The target is peptide-methionine (R)-S-oxide reductase from Acidimicrobiales.

Target sequence: MQVSDHPDYRRTVETSSTTPDLTPDRATGLTPEQKRAAHAAANPDLSERLDAMAWHCTQEAGTEQAFTGIYWDEKRAGTYRCASCDATLFDSDDKFDSGCGWPSFTAPTHDRPTGEDVVDARTDSSHGMVRVETTCSACGAHLGHVFPDGPEPTGDRYCINSACIILEER

Starting nanobody, numbered sequentially along its chain: QVQLQESGGGLVQPGGSLRLSCAASGSIAGFATLGWYRQPPGKQREWVATITSGGRTYYADSVKGRFAISRDNAKNTVYLQMNDLKPEDTAVYYCNARDFDSESWGQGTQVTVSS

The predicted pose of the binder on its target:
Amino acid sequence: MQVSDHPDYRRTVETSSTTPDLTPDRATGLTPEQKRAAHAAANPDLSERLDAMAWHCTQEAGTEQAFTGIYWDEKRAGTYRCASCDATLFDSDDKFDSGCGWPSFTAPTHDRPTGEDVVDARTDSSHGMVRVETTCSACGAHLGHVFPDGPEPTGDRYCINSACIILEER
Amino acid sequence: QVQLQESGGGLVQPGGSLRLSCAASGSIAGFATLGWYRQPPGKQREWVATITSGGRTYYADSVKGRFAISRDNAKNTVYLQMNDLKPEDTAVYYCNARDFDSESWGQGTQVTVSS
Repeated sequence: MQVSDHPDYRRTVETSSTTPDLTPDRATGLTPEQKRAAHAAANPDLSERLDAMAWHCTQEAGTEQAFTGIYWDEKRAGTYRCASCDATLFDSDDKFDSGCGWPSFTAPTHDRPTGEDVVDARTDSSHGMVRVETTCSACGAHLGHVFPDGPEPTGDRYCINSACIILEER
Repeated sequence: QVQLQESGGGLVQPGGSLRLSCAASGSIAGFATLGWYRQPPGKQREWVATITSGGRTYYADSVKGRFAISRDNAKNTVYLQMNDLKPEDTAVYYCNARDFDSESWGQGTQVTVSS
């Protein structure tokens, strides 16, 4: 059903009425930055619980250096949870070796009791370039980007900072 | 937009060696990674090897110890030395250059390993 508000990494965001200090969002209301601020306010220990790289990546939209994270070559079976809010985001069954230096997945987890996406996507404007940022739908944490050069069945490569996820081995 | 062109593919017997080259139309020194990928018959393209701008190299498990990626920035060329080739290494091999939000792919060169 294509009338859903499901993000497509090629689709641009549209918007609501906002003040100038807010980034436009999809019709769901809150921007990832607003979600992160609300999550941090509700979780005052977050800055102590997240180490510096996890904070930098999830809260400040940073990127760890390629091949330095702990999951780029990880092979164990399990689920990958958001480091900031513990939501389940990816499954090892969708993980593949991309060669890019970050853990890479063909899709977010399919285990969604309500059917809603667990990873949001939005266009990240750059001069002459278009990227699609991925964020945790629950708490707004920056995760990485999705690219259209992945393997079948999806054609997608979700390129995710290791510091933004935690493997729960099964 | 850099253009990449692979060469050096061909037919080789198991246990043999080939060296692939990838010539770039411009400087390769500024790309974050340069790499080789391959597409075996009837399968999806898979990662083979990467060399970073700092010179560190990384390999898929199936080729570790047998393949070596290198670069020559003065010639704007990336190489893949393939030793101890096996029938499962048969594929079209593609060169890739990747930067922050951009990537370029070559057209591919066929490697066939058969007795």

Every structure here, and every gain, loss or tie, is computed rather than measured.

What happens when the binder's CDR2 takes the substitution Y58W?

Result: The calculation disfavors it. Y58 packs against the target's F67 and W72, whereas the tryptophan variant has no reliable pose. The larger ring may fit this aromatic patch poorly, and the starting design stays.

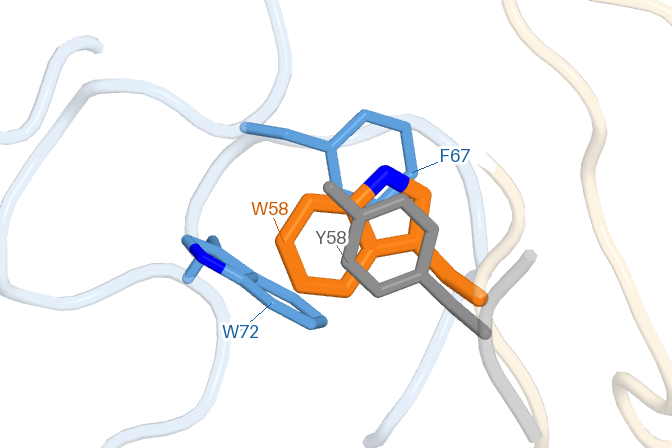
Y58W near the target's F67 and W72, with the old side chain in gray, the new one in orange and target residues in blue. In every panel, a dashed line is a polar contact in that particular model; the text follows the consensus of the predictions, so the two can differ.

How does R98E, a charge reversal in CDR3, fare?

Result: It gives a poorer predicted binder. R98 forms a salt bridge with the target's D149, though it also lies near the positive R157. With glutamate, the model cannot place the binder confidently. Facing D149 with another negative charge plausibly costs more than any attraction to R157 returns.

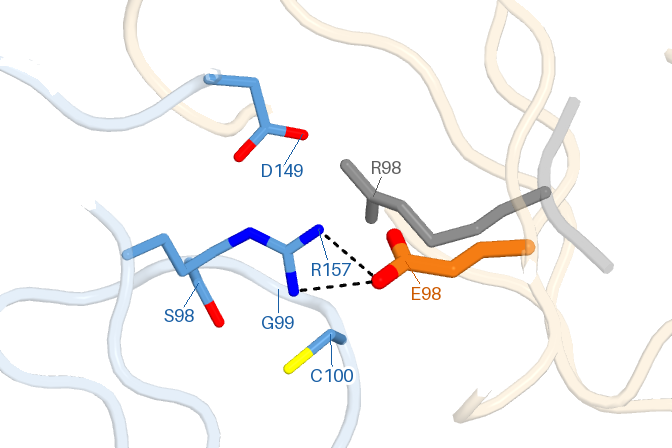
R98E with the target's S98, G99, C100, D149 and R157.

What about Y58Q/D101G, in CDR2 and CDR3?

Result: The pair is predicted to be deleterious. It removes the ring resting on the target's F67 and W72 along with the aspartate touching its M129, and the pose becomes uncertain. Either loss could be responsible.

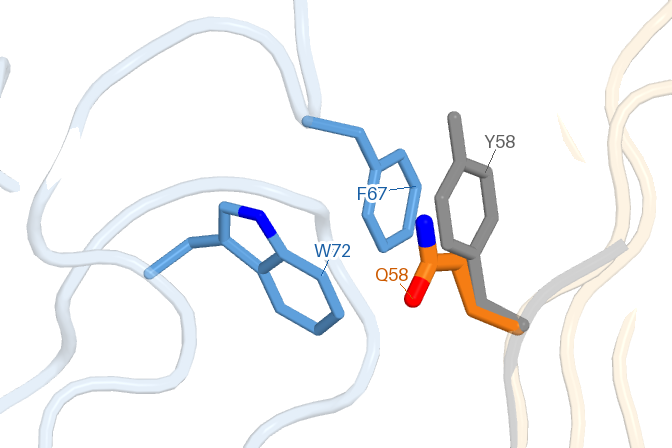
Y58Q, overlaid on the earlier pose, with the target's F67 and W72.

How does the binder respond to T52R/Y58V, both in CDR2?

Result: This variant is disfavored and yields no dependable pose. Both original residues lean on the target's F67, and Y58 also meets W72. A long, charged arginine and a short valine may cover these rings poorly, but their effects cannot be separated.

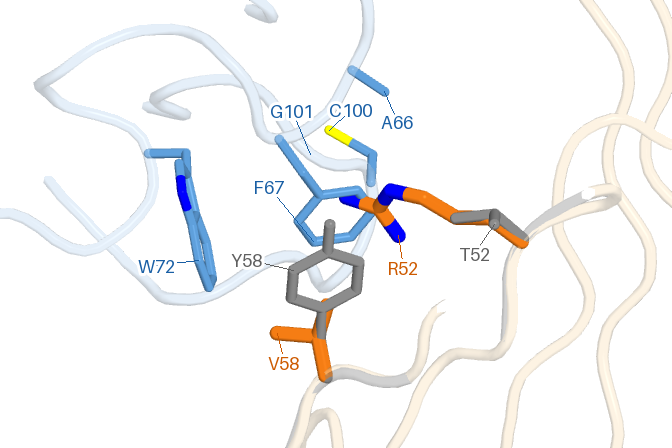
T52R/Y58V, overlaid on the earlier pose, near the target's A66, F67 and W72.

What does A32D do in CDR1?

Result: It is predicted to be beneficial, and the variant becomes the best design so far. Neither alanine nor aspartate touches the target steadily. Elsewhere, the binder's R98 loses its salt bridge to the target's D149, and its D101 leaves the target's M129. The contacts do not explain the gain.

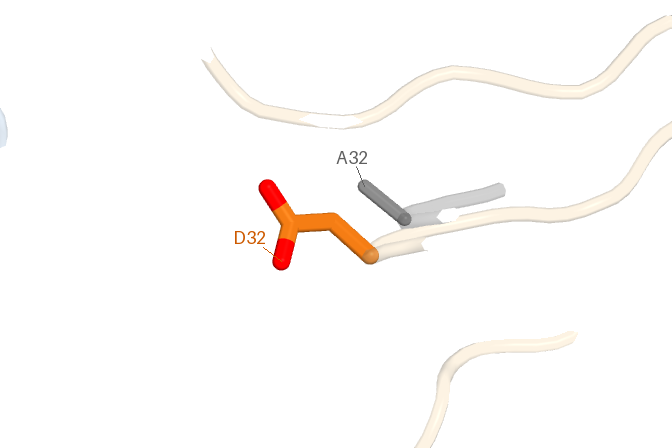
A32D, with no target residue close enough to draw.

With D32 in place, what comes of S102T in CDR3?

Result: The prediction is neutral. Threonine adds a methyl group, but neither residue makes lasting contact with the target, so serine stays.

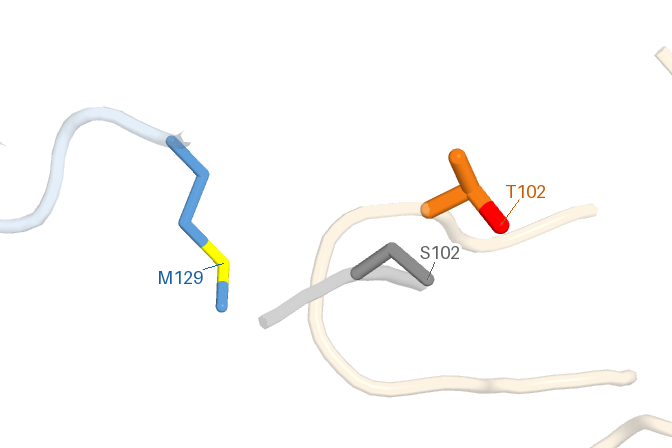
S102T and the target's M129.

And if that substitution is paired with one in CDR2, as R56I/S102T?

Result: The calculation again finds little difference, and neither is kept. Position 56 makes no stable contact as arginine or isoleucine, while T102 only grazes the target's M129.

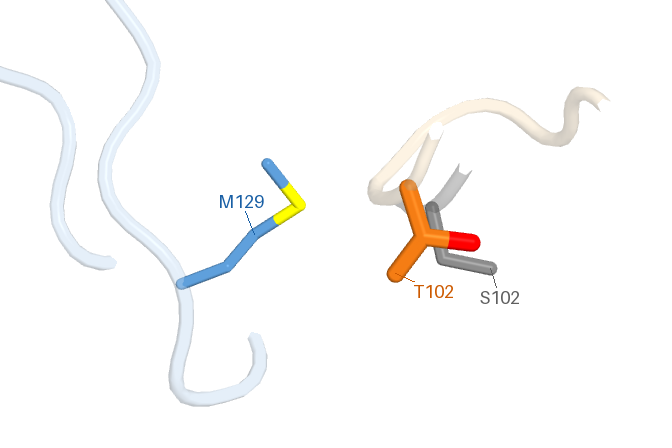
S102T in the R56I/S102T variant, with the target's M129.

What is the effect of T33Q/E103G, spanning CDR1 and CDR3?

Result: The pair is strongly favored and joins D32 in the best design so far. T33 had no steady partner, but the longer glutamine packs against the target's C100 and hydrogen bonds to its backbone. Glycine at 103 makes no steady contact and removes a negative charge that lay near the target's D149.

The pose shifts, and the binder's F100 comes away from the target's R131. A new hydrogen bond and reduced repulsion are both plausible contributors, but this round cannot divide the credit.

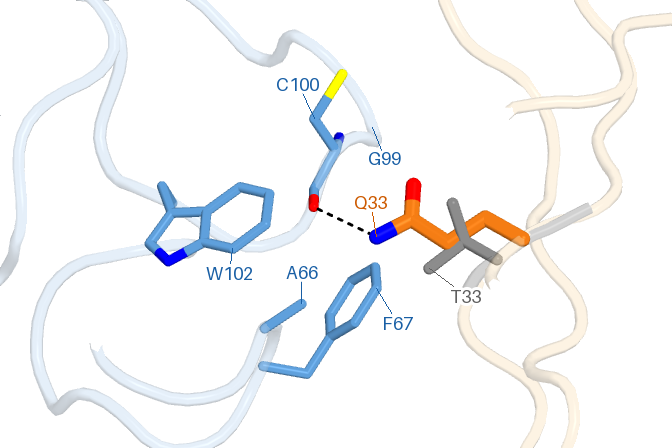
T33Q with the target's A66, F67, G99, C100 and W102.

On this background, how does T52N/S102T fare in CDR2 and CDR3?

Result: It makes a better predicted binder, and both substitutions are carried forward. N52 gives up threonine's contact with the target's F67. T102 now packs against the target's F147 and D149, where serine had no steady contact, and the binder's Q33 gains contact with the target's W102.

S102T was neutral earlier, so the shifted pose may have brought a surface within its reach. T52N could also contribute.

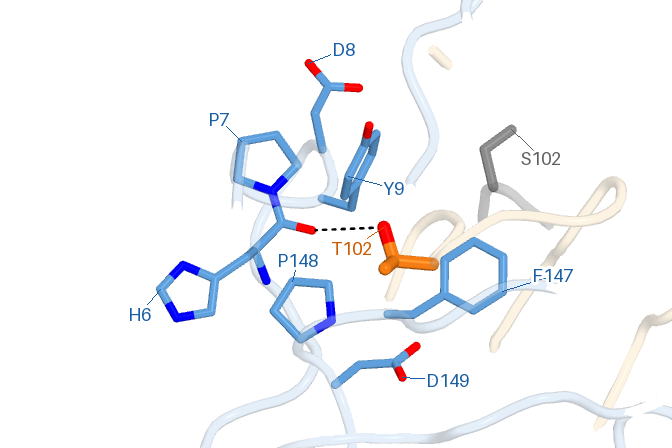
S102T with the target's F147, P148 and D149.

What happens with Q33R in CDR1?

Result: It is predicted to be strongly deleterious. Glutamine bonds to the backbone of the target's C100 and packs against C100 and W102, whereas arginine leaves the pose unresolved. The site probably suits a neutral amide better than a longer, charged group, so Q33 remains.

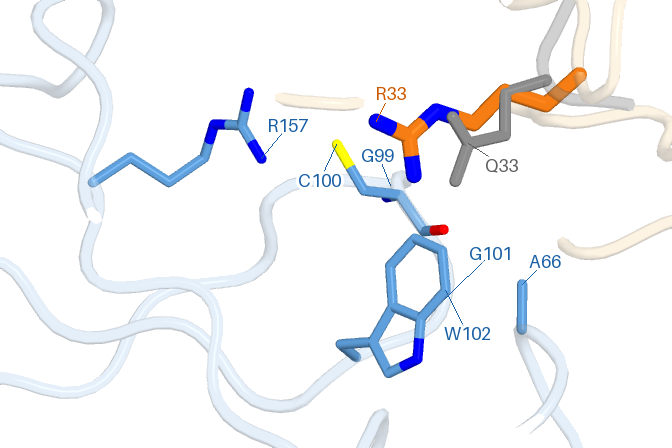
Q33R, overlaid on the earlier pose, near the target's C100, W102 and R157.

How about D101F in CDR3?

Result: The variant is a far poorer predicted binder, with no trustworthy pose. In the best design so far, D101 hydrogen bonds through its own backbone to the target's R157. Phenylalanine has the same backbone atoms, so the harm may be indirect, through a changed loop shape or the lost negative charge.

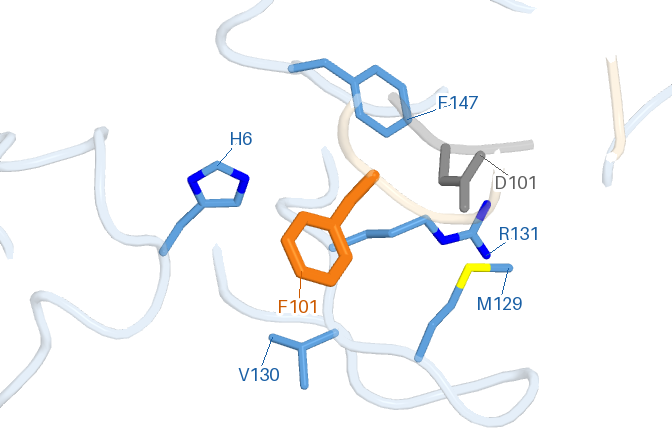
D101F near the target's M129, R131 and F147.

What follows from the adjacent CDR3 substitutions D101Y/T102H?

Result: The calculation strongly disfavors them and settles on no clear pose. At stake are the backbone bond from D101 to the target's R157 and the packing of T102 on its F147 and D149. Two rings may crowd this stretch, though the previous round suggests that one at 101 could suffice.

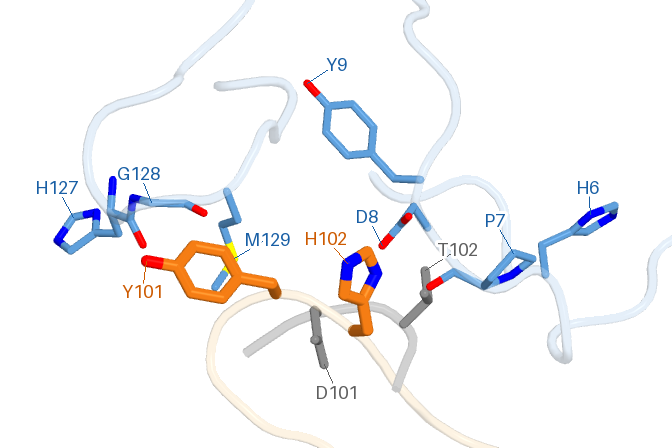
D101Y/T102H, overlaid on the earlier pose, near the target's H127, G128 and M129.

How does F100Y/D101M fare in the same loop?

Result: The predicted effect is strongly deleterious. F100 rests against the target's W102 and D101 bonds to its R157, but the variant cannot be positioned with confidence. Replacing D101 is the common thread with the previous two rounds, although this pair alone cannot assign blame.

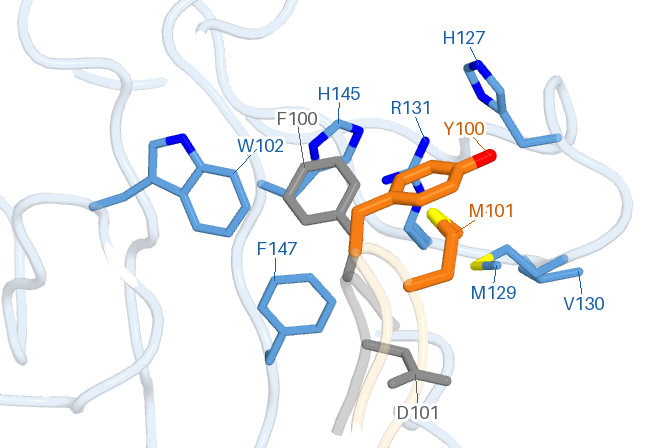
F100Y/D101M, overlaid on the earlier pose, near the target's W102, M129, R131 and F147.

What about Y58H/F100Y, in CDR2 and CDR3?

Result: The pair is predicted to be neutral and is not adopted. H58 preserves the packing on the target's F67 and W72, suggesting that a modest aromatic ring can serve there. Y100 keeps the contact with the target's W102, adds its T63, R131, H145, F147 and C159, and hydrogen bonds to H145.

More contacts thus need not improve a design, although the two substitutions could be offsetting each other. The tolerance of Y100 also points to D101M as the likelier problem in the previous round.

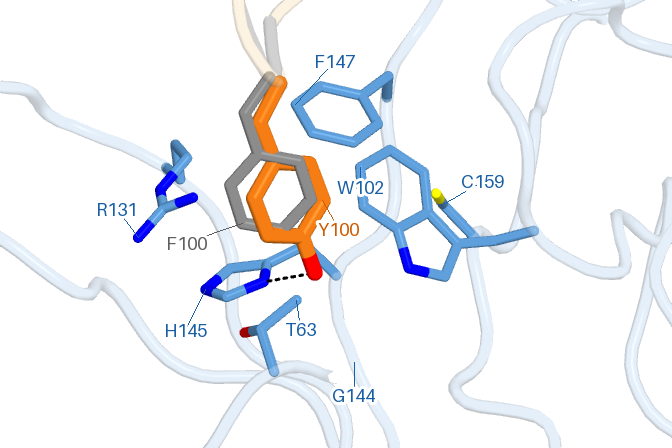
F100Y with the target's T63, W102, R131, H145, F147 and C159.

What is the effect of the conservative CDR3 pair R98K/T102V?

Result: It is heavily disfavored. In the best design so far, R98 again forms its salt bridge with the target's D149, bonds to the backbone of its S98 and packs on its C100. Lysine merely brushes the target's R157, and V102 loses threonine's contacts with the target's F147 and D149.

The pose moves: the binder's D101 gains contact with the target's F147, but its Q33 and F100 both leave the target's W102. Arginine's broad hydrogen-bonding group, threonine's hydroxyl or both may be needed to hold the loop in place.

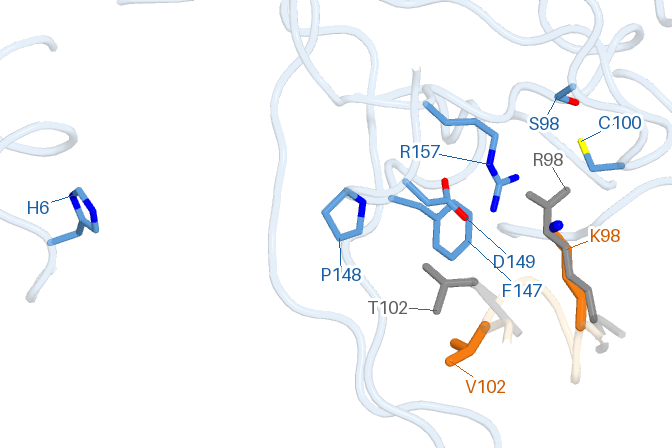
R98K/T102V with the target's S98, C100, F147, D149 and R157.

The best design overall carries A32D/T33Q/T52N/S102T/E103G. It is a far better predicted binder than the start, and its interface is modelled with confidence.

Final sequence: QVQLQESGGGLVQPGGSLRLSCAASGSIAGFDQLGWYRQPPGKQREWVATINSGGRTYYADSVKGRFAISRDNAKNTVYLQMNDLKPEDTAVYYCNARDFDTGSWGQGTQVTVSS

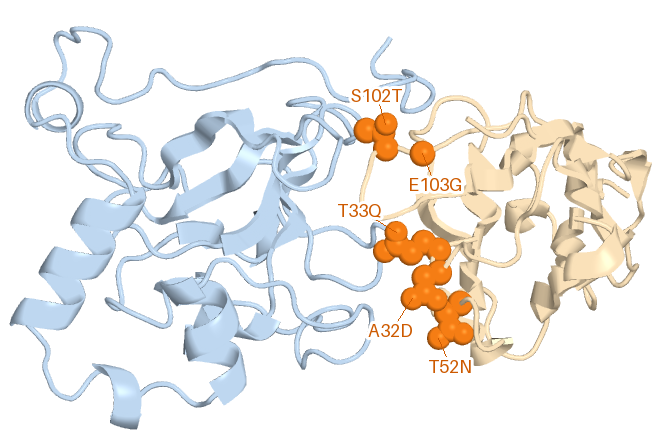
The final complex, with the target in pale blue, the binder in pale orange and side chains that differ from the start as orange spheres.

For this target, the predictions favor a binder that hydrogen bonds to the backbone of the target's S98 to C100 loop and covers the nearby aromatic rings. The binder's Y37, R98, T50 and Q33 supply those bonds, with framework W47 packing alongside and framework Q44 meeting the target's P151 and E152. These framework residues and T50 were never varied, so their importance is inferred from contacts alone.

The favored side chains are a neutral amide at binder position 33, tyrosine or perhaps histidine at 58, and arginine at 98 facing the target's D149. The rest of CDR3 suits phenylalanine or perhaps tyrosine at 100, aspartate at 101, threonine at 102 and glycine at 103. D32 helps for reasons the contacts do not reveal, and N52 is supported only together with T102.

The calculations argue against arginine at 33, tryptophan at 58, glutamate at 98 and large hydrophobic residues at 101. With less certainty, since these changes came in pairs, they also discourage nonaromatic residues at 58, lysine at 98, histidine or valine at 102 and an acidic residue at 103.